# Editing a minibinder against an SseB N-terminal domain-containing protein

The target is an SseB protein N-terminal domain-containing protein from Propionibacteriaceae.

Target sequence: MTAHHDHLLGDTNHEFAEDDGSAPDGLRDLMAAAGTGDQRAYLDAVVELCLSRLLVPIVSSGENLHPEGPDPDRHAEMSAVLLQQADGAKAMLAFTGVDALAAWNPKARPIPATLDRVAEAAVMSGAGTLLIDLQGPVPMALEEPLLTNLGRGRRLVRLEDGFGWLATRDEEAGENGAEPGHHHHDHDHEHH

Starting binder: MRRIYLILPENYKAKDAKLLKDDDGDRYAVIEFENGKEFKIGAHKKEDENGFLVPPPKSANSLTIVVEYENGEEQEFKVELE

In silico complex, binder last:
Amino acid sequence: MTAHHDHLLGDTNHEFAEDDGSAPDGLRDLMAAAGTGDQRAYLDAVVELCLSRLLVPIVSSGENLHPEGPDPDRHAEMSAVLLQQADGAKAMLAFTGVDALAAWNPKARPIPATLDRVAEAAVMSGAGTLLIDLQGPVPMALEEPLLTNLGRGRRLVRLEDGFGWLATRDEEAGENGAEPGHHHHDHDHEHH
Amino acid sequence: MRRIYLILPENYKAKDAKLLKDDDGDRYAVIEFENGKEFKIGAHKKEDENGFLVPPPKSANSLTIVVEYENGEEQEFKVELE
Repeated sequence: MTAHHDHLLGDTNHEFAEDDGSAPDGLRDLMAAAGTGDQRAYLDAVVELCLSRLLVPIVSSGENLHPEGPDPDRHAEMSAVLLQQADGAKAMLAFTGVDALAAWNPKARPIPATLDRVAEAAVMSGAGTLLIDLQGPVPMALEEPLLTNLGRGRRLVRLEDGFGWLATRDEEAGENGAEPGHHHHDHDHEHH
Repeated sequence: MRRIYLILPENYKAKDAKLLKDDDGDRYAVIEFENGKEFKIGAHKKEDENGFLVPPPKSANSLTIVVEYENGEEQEFKVELE
């Protein structure tokens, strides 16, 4: 973490104005339990991740070995940072807090995002894995089919003895002009 | 109007649903299952702060809840604030 903690995320993203960049309380304990191989513990951590904000890195080329850098004016836009794994598969990176981000790259700037947006970006970039906190403190990976569900705006929820998916949809502008559909997200017609 | 969709295992067949108000006036929904269990969907501050999930609006007077199952069956509940 920087010495002055001057990376309040609100300075870079109005949606998270009160976010100081710290990892959410209790999240990393659940992620550690997920790492034991217990599937229930893993899904419990996913439930909590759905209620948490992640940080997506912007990697500026400005401090790399060239002032005219390969991309001096394009790093302000959010883009997925991908790693190619040993088998050729892609993984997208995300972080639970600025300390985890700095452990991976102290020059990276954080962009706060909800898990569903991060998962959507991963899927759209062709990544089948989301690697969270890969350099510590508690690494965790989310894989398909979880990523596709999350990227569709679904939240994993804990039932008393199982799990389910929860989604919301904004109100459709009346049923005038709504197209009929065969998949029901409302009582009689499809969205889009 | 906000629609809430749940995709649930078949052993969580929904029996009833309600839209309720807590002591602070925030809305929440309760789905009751035939297996005797319940699931509460609320406008918790954590959910609102993160923007990830927008459950019933804080002042909603009605709500549509759709429960979908892996076999393609659906149930729909249109509820009004009790």

All structures and binding outcomes here are computed predictions, and none has been measured.

## Tyr12Phe and Lys46Ala

The predicted effect of this pair on binding is unfavorable. The binder's Tyr12, in a loop, packs against target Leu159 and hydrogen-bonds to Asp161, including its backbone. Phenylalanine still packs there but has no hydroxyl to make those bonds. The pose shifts, and binder Pro9 loses Leu159. In the binder's helix, Lys46 has no steady contact and Ala46 only grazes target Leu51. The missing hydroxyl is the likelier cause, though the edits aren't separated.

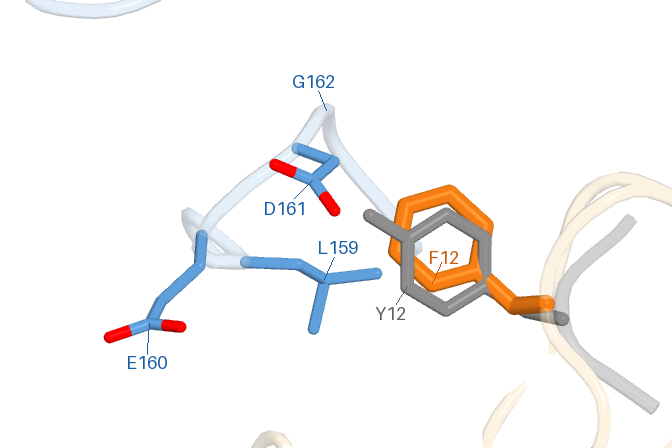
Tyr12Phe near target Leu159 to Gly162, with the old side chain gray, the new one orange and target residues blue. Only one of the repeated predictions is pictured each time, with dashes for its possible hydrogen bonds; a bond that most other predictions lack is treated as absent in the text.

## Met1Arg and Glu76His

Taken together, these edits appear binding-neutral in the prediction. Arginine at the binder's N-terminus keeps the backbone hydrogen bond to target Glu171 but loses methionine's packing against it. Position 76, in a binder strand, has no steady contact either way. The starting design remains the current lead.

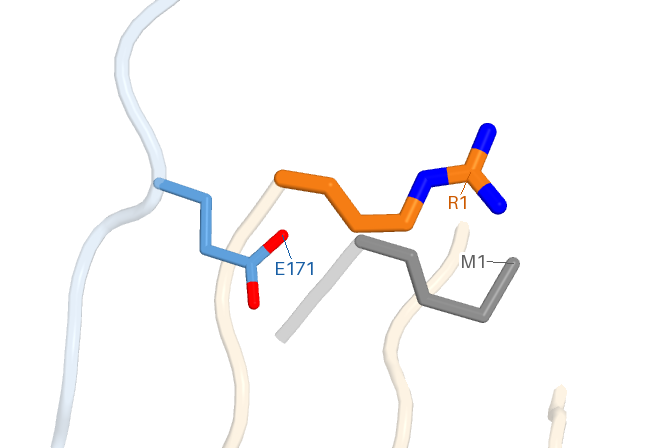
Met1Arg beside target Glu171.

## Tyr12Leu

This variant is predicted to be a worse binder than the current lead. Leucine barely reaches target Leu159 and cannot hydrogen-bond to Asp161 through its side chain. Binder Leu8 and Pro9 also lose their packing on Leu159, which suggests that tyrosine helps seat this whole stretch.

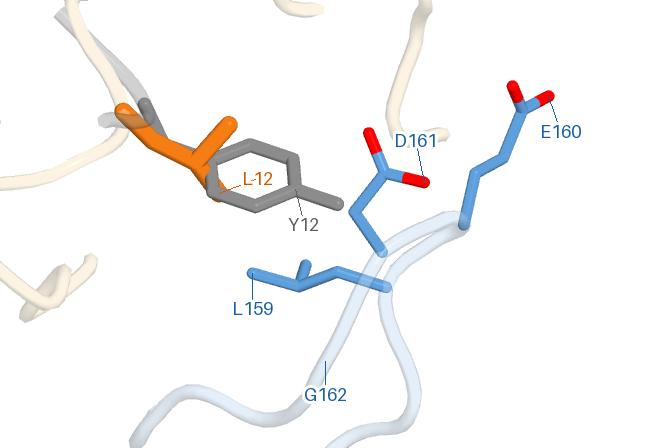
Tyr12Leu near target Leu159 to Gly162.

## Phe39Trp

Placed in the current lead, Phe39Trp shifts predicted binding sharply for the worse. Phe39, on the binder's fourth strand, lies against the hydrophobic Val157 and Leu159 of a target strand. The larger indole may not fit, but this variant yields no reliable pose, so crowding is only a guess.

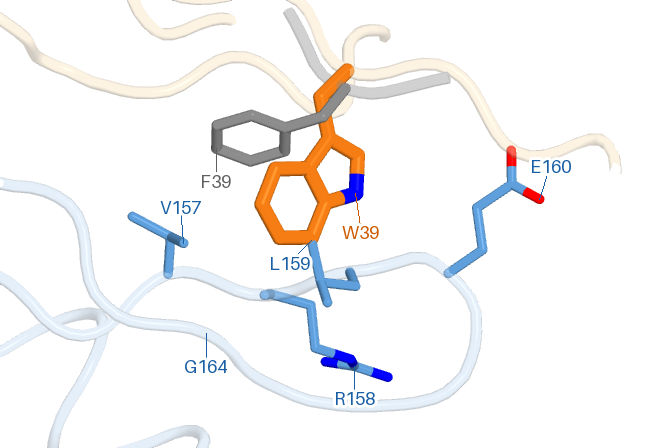
Phe39Trp laid onto the earlier design's pose, near target Val157, Arg158 and Leu159.

## Met1His

Computed affinity following Met1His is essentially unchanged. Like arginine, histidine keeps the backbone bond to target Glu171 and gives up the packing, while binder Tyr12 gains packing on target Asp161 in a shifted pose. Methionine's side chain seems dispensable.

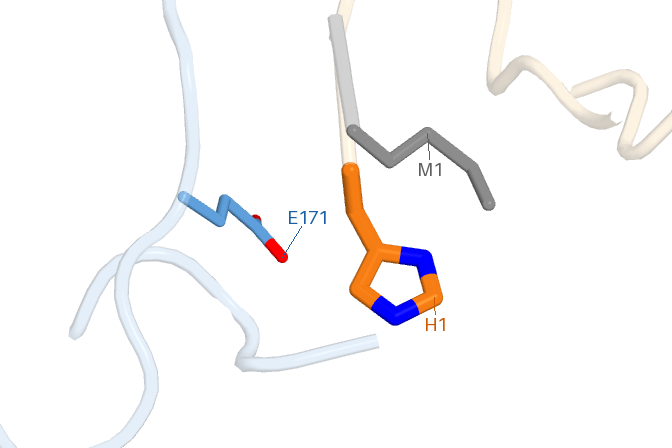
Met1His beside target Glu171.

## Tyr5Met

The predicted effect of Tyr5Met on binding is negligible. Tyr5, in the binder's first strand, makes a backbone hydrogen bond with target Ala167 and packs on Ala167 and Arg169. Methionine retains only the bond, and binder Tyr12 again picks up packing on target Asp161. The backbone pairing probably matters more here than the ring.

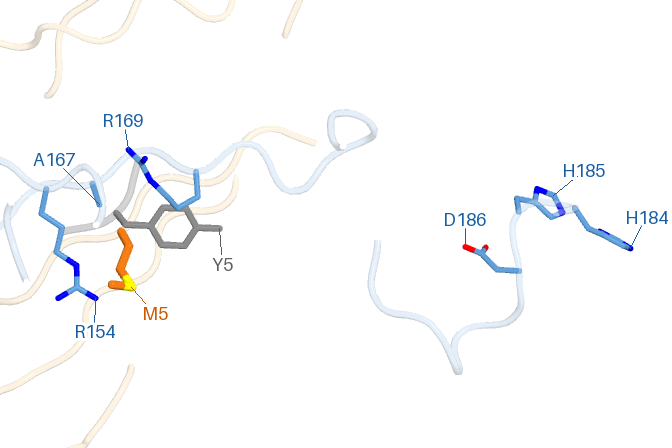
Tyr5Met with target Arg154, Ala167 and Arg169 among the residues drawn.

## Tyr12Val and Glu76Gln

Together, these edits appear to disfavor binding in the model. Valine is short and nonpolar, so it only brushes target Leu159 and loses tyrosine's bonds to Asp161. Binder Leu8 comes off Leu159 too. Position 76 still makes no steady contact, which points toward position 12 as the cause.

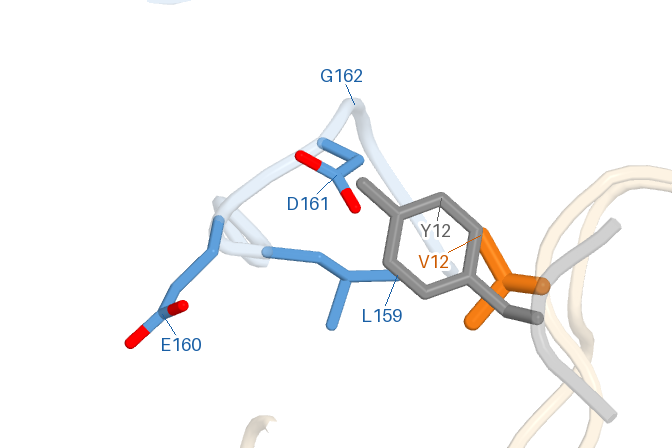
Tyr12Val near target Leu159 to Gly162.

## Tyr12Leu and Glu47Pro

This variant is expected to bind the target less well than the current lead. Leu12 again loses the bonds to target Asp161 and most of the contact with Leu159. Proline in the binder's helix removes Glu47's faint contact with target Leu51. Tyr12Leu is unfavorable alone, so proline's share is unclear.

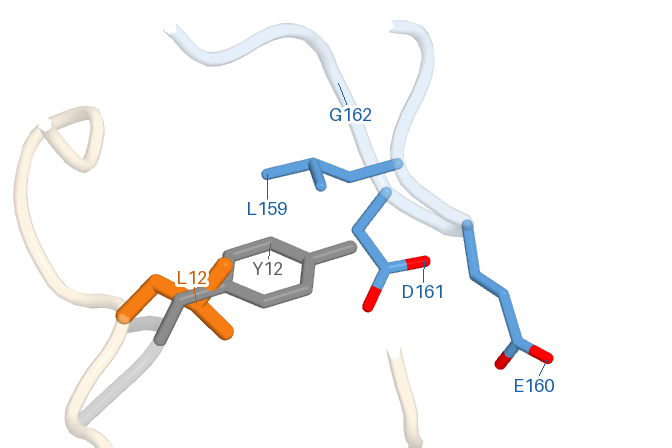
Tyr12Leu, from the variant with Glu47Pro, near target Leu159 to Gly162.

## Lys46Glu

Lys46Glu, placed in the current lead, leaves predicted binding about where it was. The pose shifts, but neither side chain has a steady target contact, which probably explains why reversing the charge is tolerated.

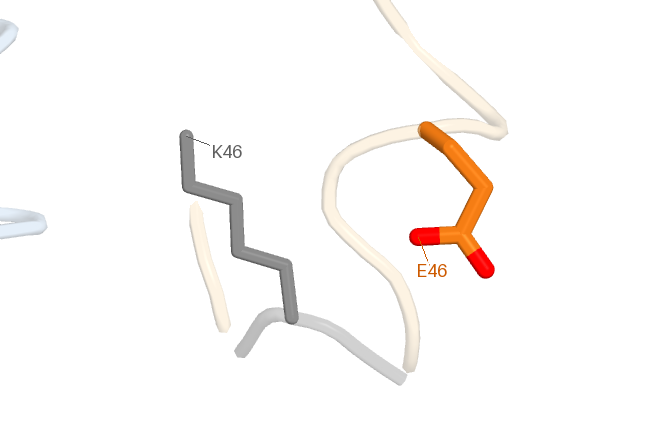
Lys46Glu with the old binder laid onto the new pose and no target residue close enough to draw.

## Tyr5Ser and Glu47Arg

Predicted affinity following these edits is about the same. Serine keeps the backbone bond to target Ala167 without tyrosine's packing, while Arg47 packs on target Leu51, which glutamate only grazed. As the pose shifts, binder Met1 and Arg3 lose their backbone bonds to target Glu171 and Arg169. Either gains offset losses, or this end of the pairing contributes little.

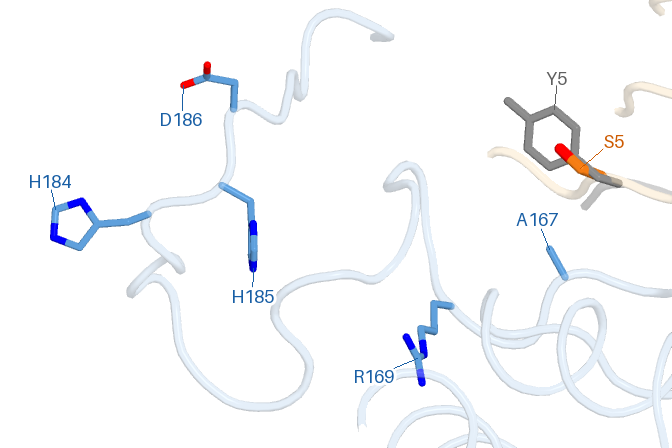
Tyr5Ser with target Ala167, Arg169 and His184 to Asp186.

## Arg3Lys and Ile4Val

The computed effect of this pair on binding is neutral. Both are conservative edits in the binder's first strand. Lys3 keeps the backbone bond to target Arg169 and adds packing and a salt bridge with Glu171. Val4, like isoleucine, only skims target Leu166 to Thr168. The new salt bridge brings no evident gain, perhaps because charges in a flexible target loop are already well hydrated.

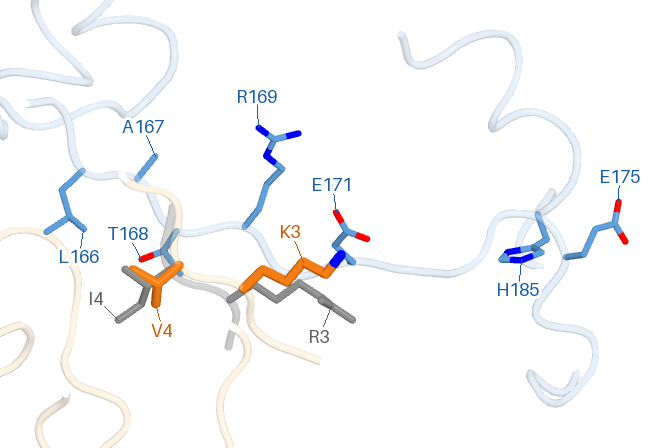
Arg3Lys and Ile4Val with target Leu166 to Arg169 and Glu171.

## Asp48Tyr

Taken on its own, Asp48Tyr is predicted to favor binding, and this variant becomes the current lead. Neither residue at this position in the binder's helix touches the target steadily, so direct contacts don't explain the gain. The pose does shift, and replacing a negative charge with an aromatic ring may change how the helix sits.

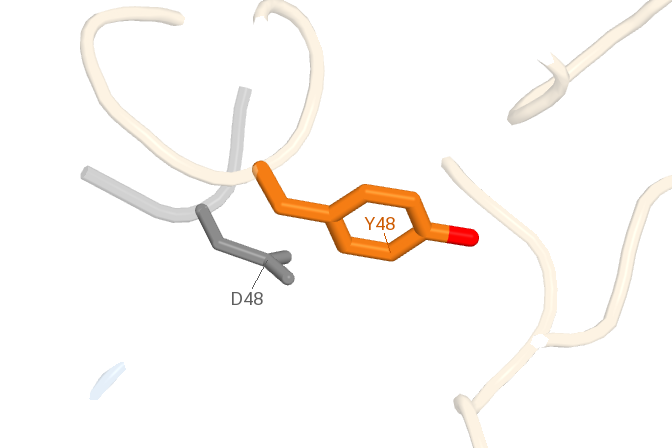
Asp48Tyr, with no target residue close enough to draw.

## Leu53Glu

The Leu53Glu variant is modelled to bind about as well as the current lead. In that lead, the binder's loop residue Leu53 has no steady contact. Glutamate hydrogen-bonds to target Thr168, and in the shifted pose binder Asn50 and Phe52 gain packing on target Ser52 and Thr114, respectively. The added contacts bring no clear benefit, and the edit isn't kept.

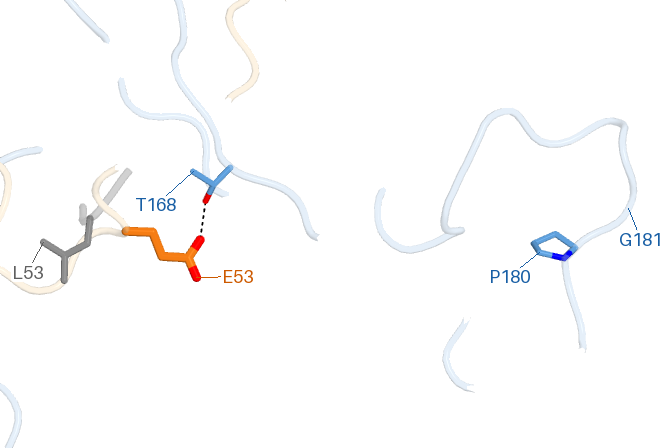
Leu53Glu with target Thr168, Pro180 and Gly181.

## Lys37Val

Placed in the current lead, Lys37Val is predicted to weaken binding greatly. Lys37, on the binder's fourth strand, packs on target Glu160 and forms salt bridges with Glu160 and Asp161. Valine keeps the packing but offers this acidic loop no positive charge. The pose shifts, and binder Glu47 and Phe52 lose packing on target Arg155 and Asp116, respectively. The salt bridges likely anchor the binder's orientation, so Lys37 stays.

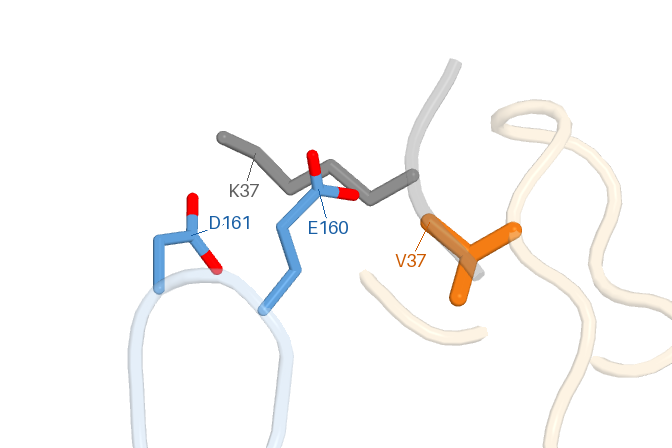
Lys37Val beside target Glu160 and Asp161.

## Arg2Asp and Ile7Phe

Predicted affinity following these edits is higher, and both are carried forward. Binder position 2 has no steady contact in the current lead or the variant. Phe7, in the first strand, keeps isoleucine's backbone bond to target Trp165 and its packing on Arg154 and Trp165. An aromatic ring may suit those flat side chains better, but neither edit is tested alone.

The pose also shifts, and binder Tyr5 gains packing on target Thr168. Binder Arg3 loses the packing and salt bridge it makes with target Glu171 in the previous lead, and Tyr12 loses its bond to the Asp161 side chain.

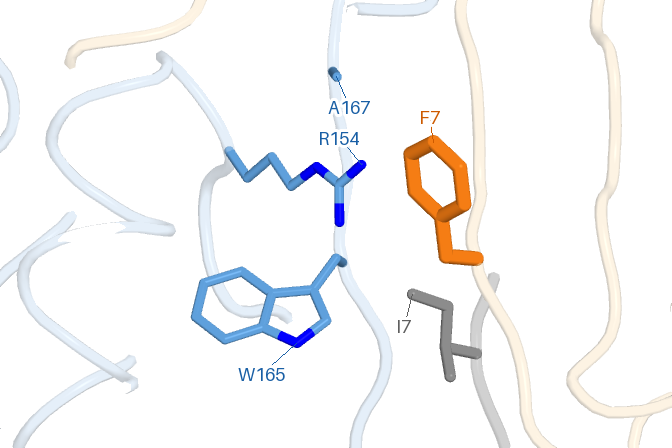
Ile7Phe with target Arg154, Trp165 and Ala167.

## The final design and what the target wants

The best design combines Arg2Asp, Ile7Phe and Asp48Tyr. It is predicted to bind far better than the start, with a confidently modelled interface.

Final binder: MDRIYLFLPENYKAKDAKLLKDDDGDRYAVIEFENGKEFKIGAHKKEYENGFLVPPPKSANSLTIVVEYENGEEQEFKVELE

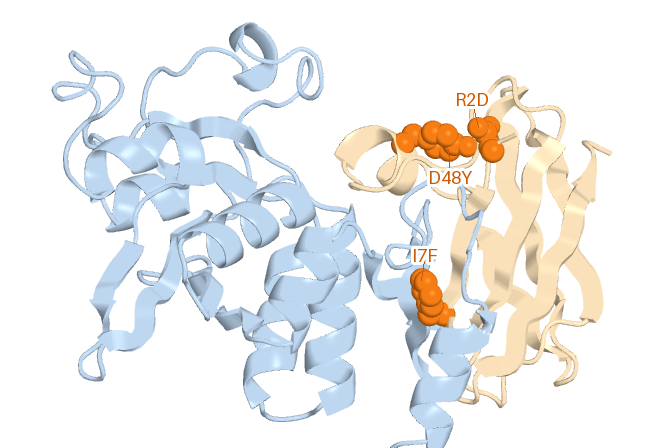
The final complex, with the target pale blue, the binder pale orange and side chains that differ from the start as orange spheres.

The predictions favor a binder strand that pairs with the target's backbone, through binder positions 5 and 7 to target Ala167 and Trp165. Position 5 tolerates varied side chains, while position 7 suits a hydrophobic one against target Arg154 and Trp165. Binder Ile4, Leu6 and Ile41 cover target Leu166, and Leu8, Pro9, Tyr12 and Phe39 gather around target Leu159.

At the target's acidic Glu160 and Asp161 loop, the predictions favor a long, positive side chain at binder position 37 and tyrosine at 12, whose ring packs while its hydroxyl reaches the loop's backbone. They also favor Tyr48, for unclear reasons. Nearby, binder Phe52 packs against target residues including Cys50, Thr114 and Arg155, and binder Glu47 forms a salt bridge with Arg155, though neither is tested alone.

The edits to avoid, by these predictions, are replacing Tyr12 with a nonpolar residue, trading Lys37 for a short uncharged one, and enlarging Phe39 to tryptophan.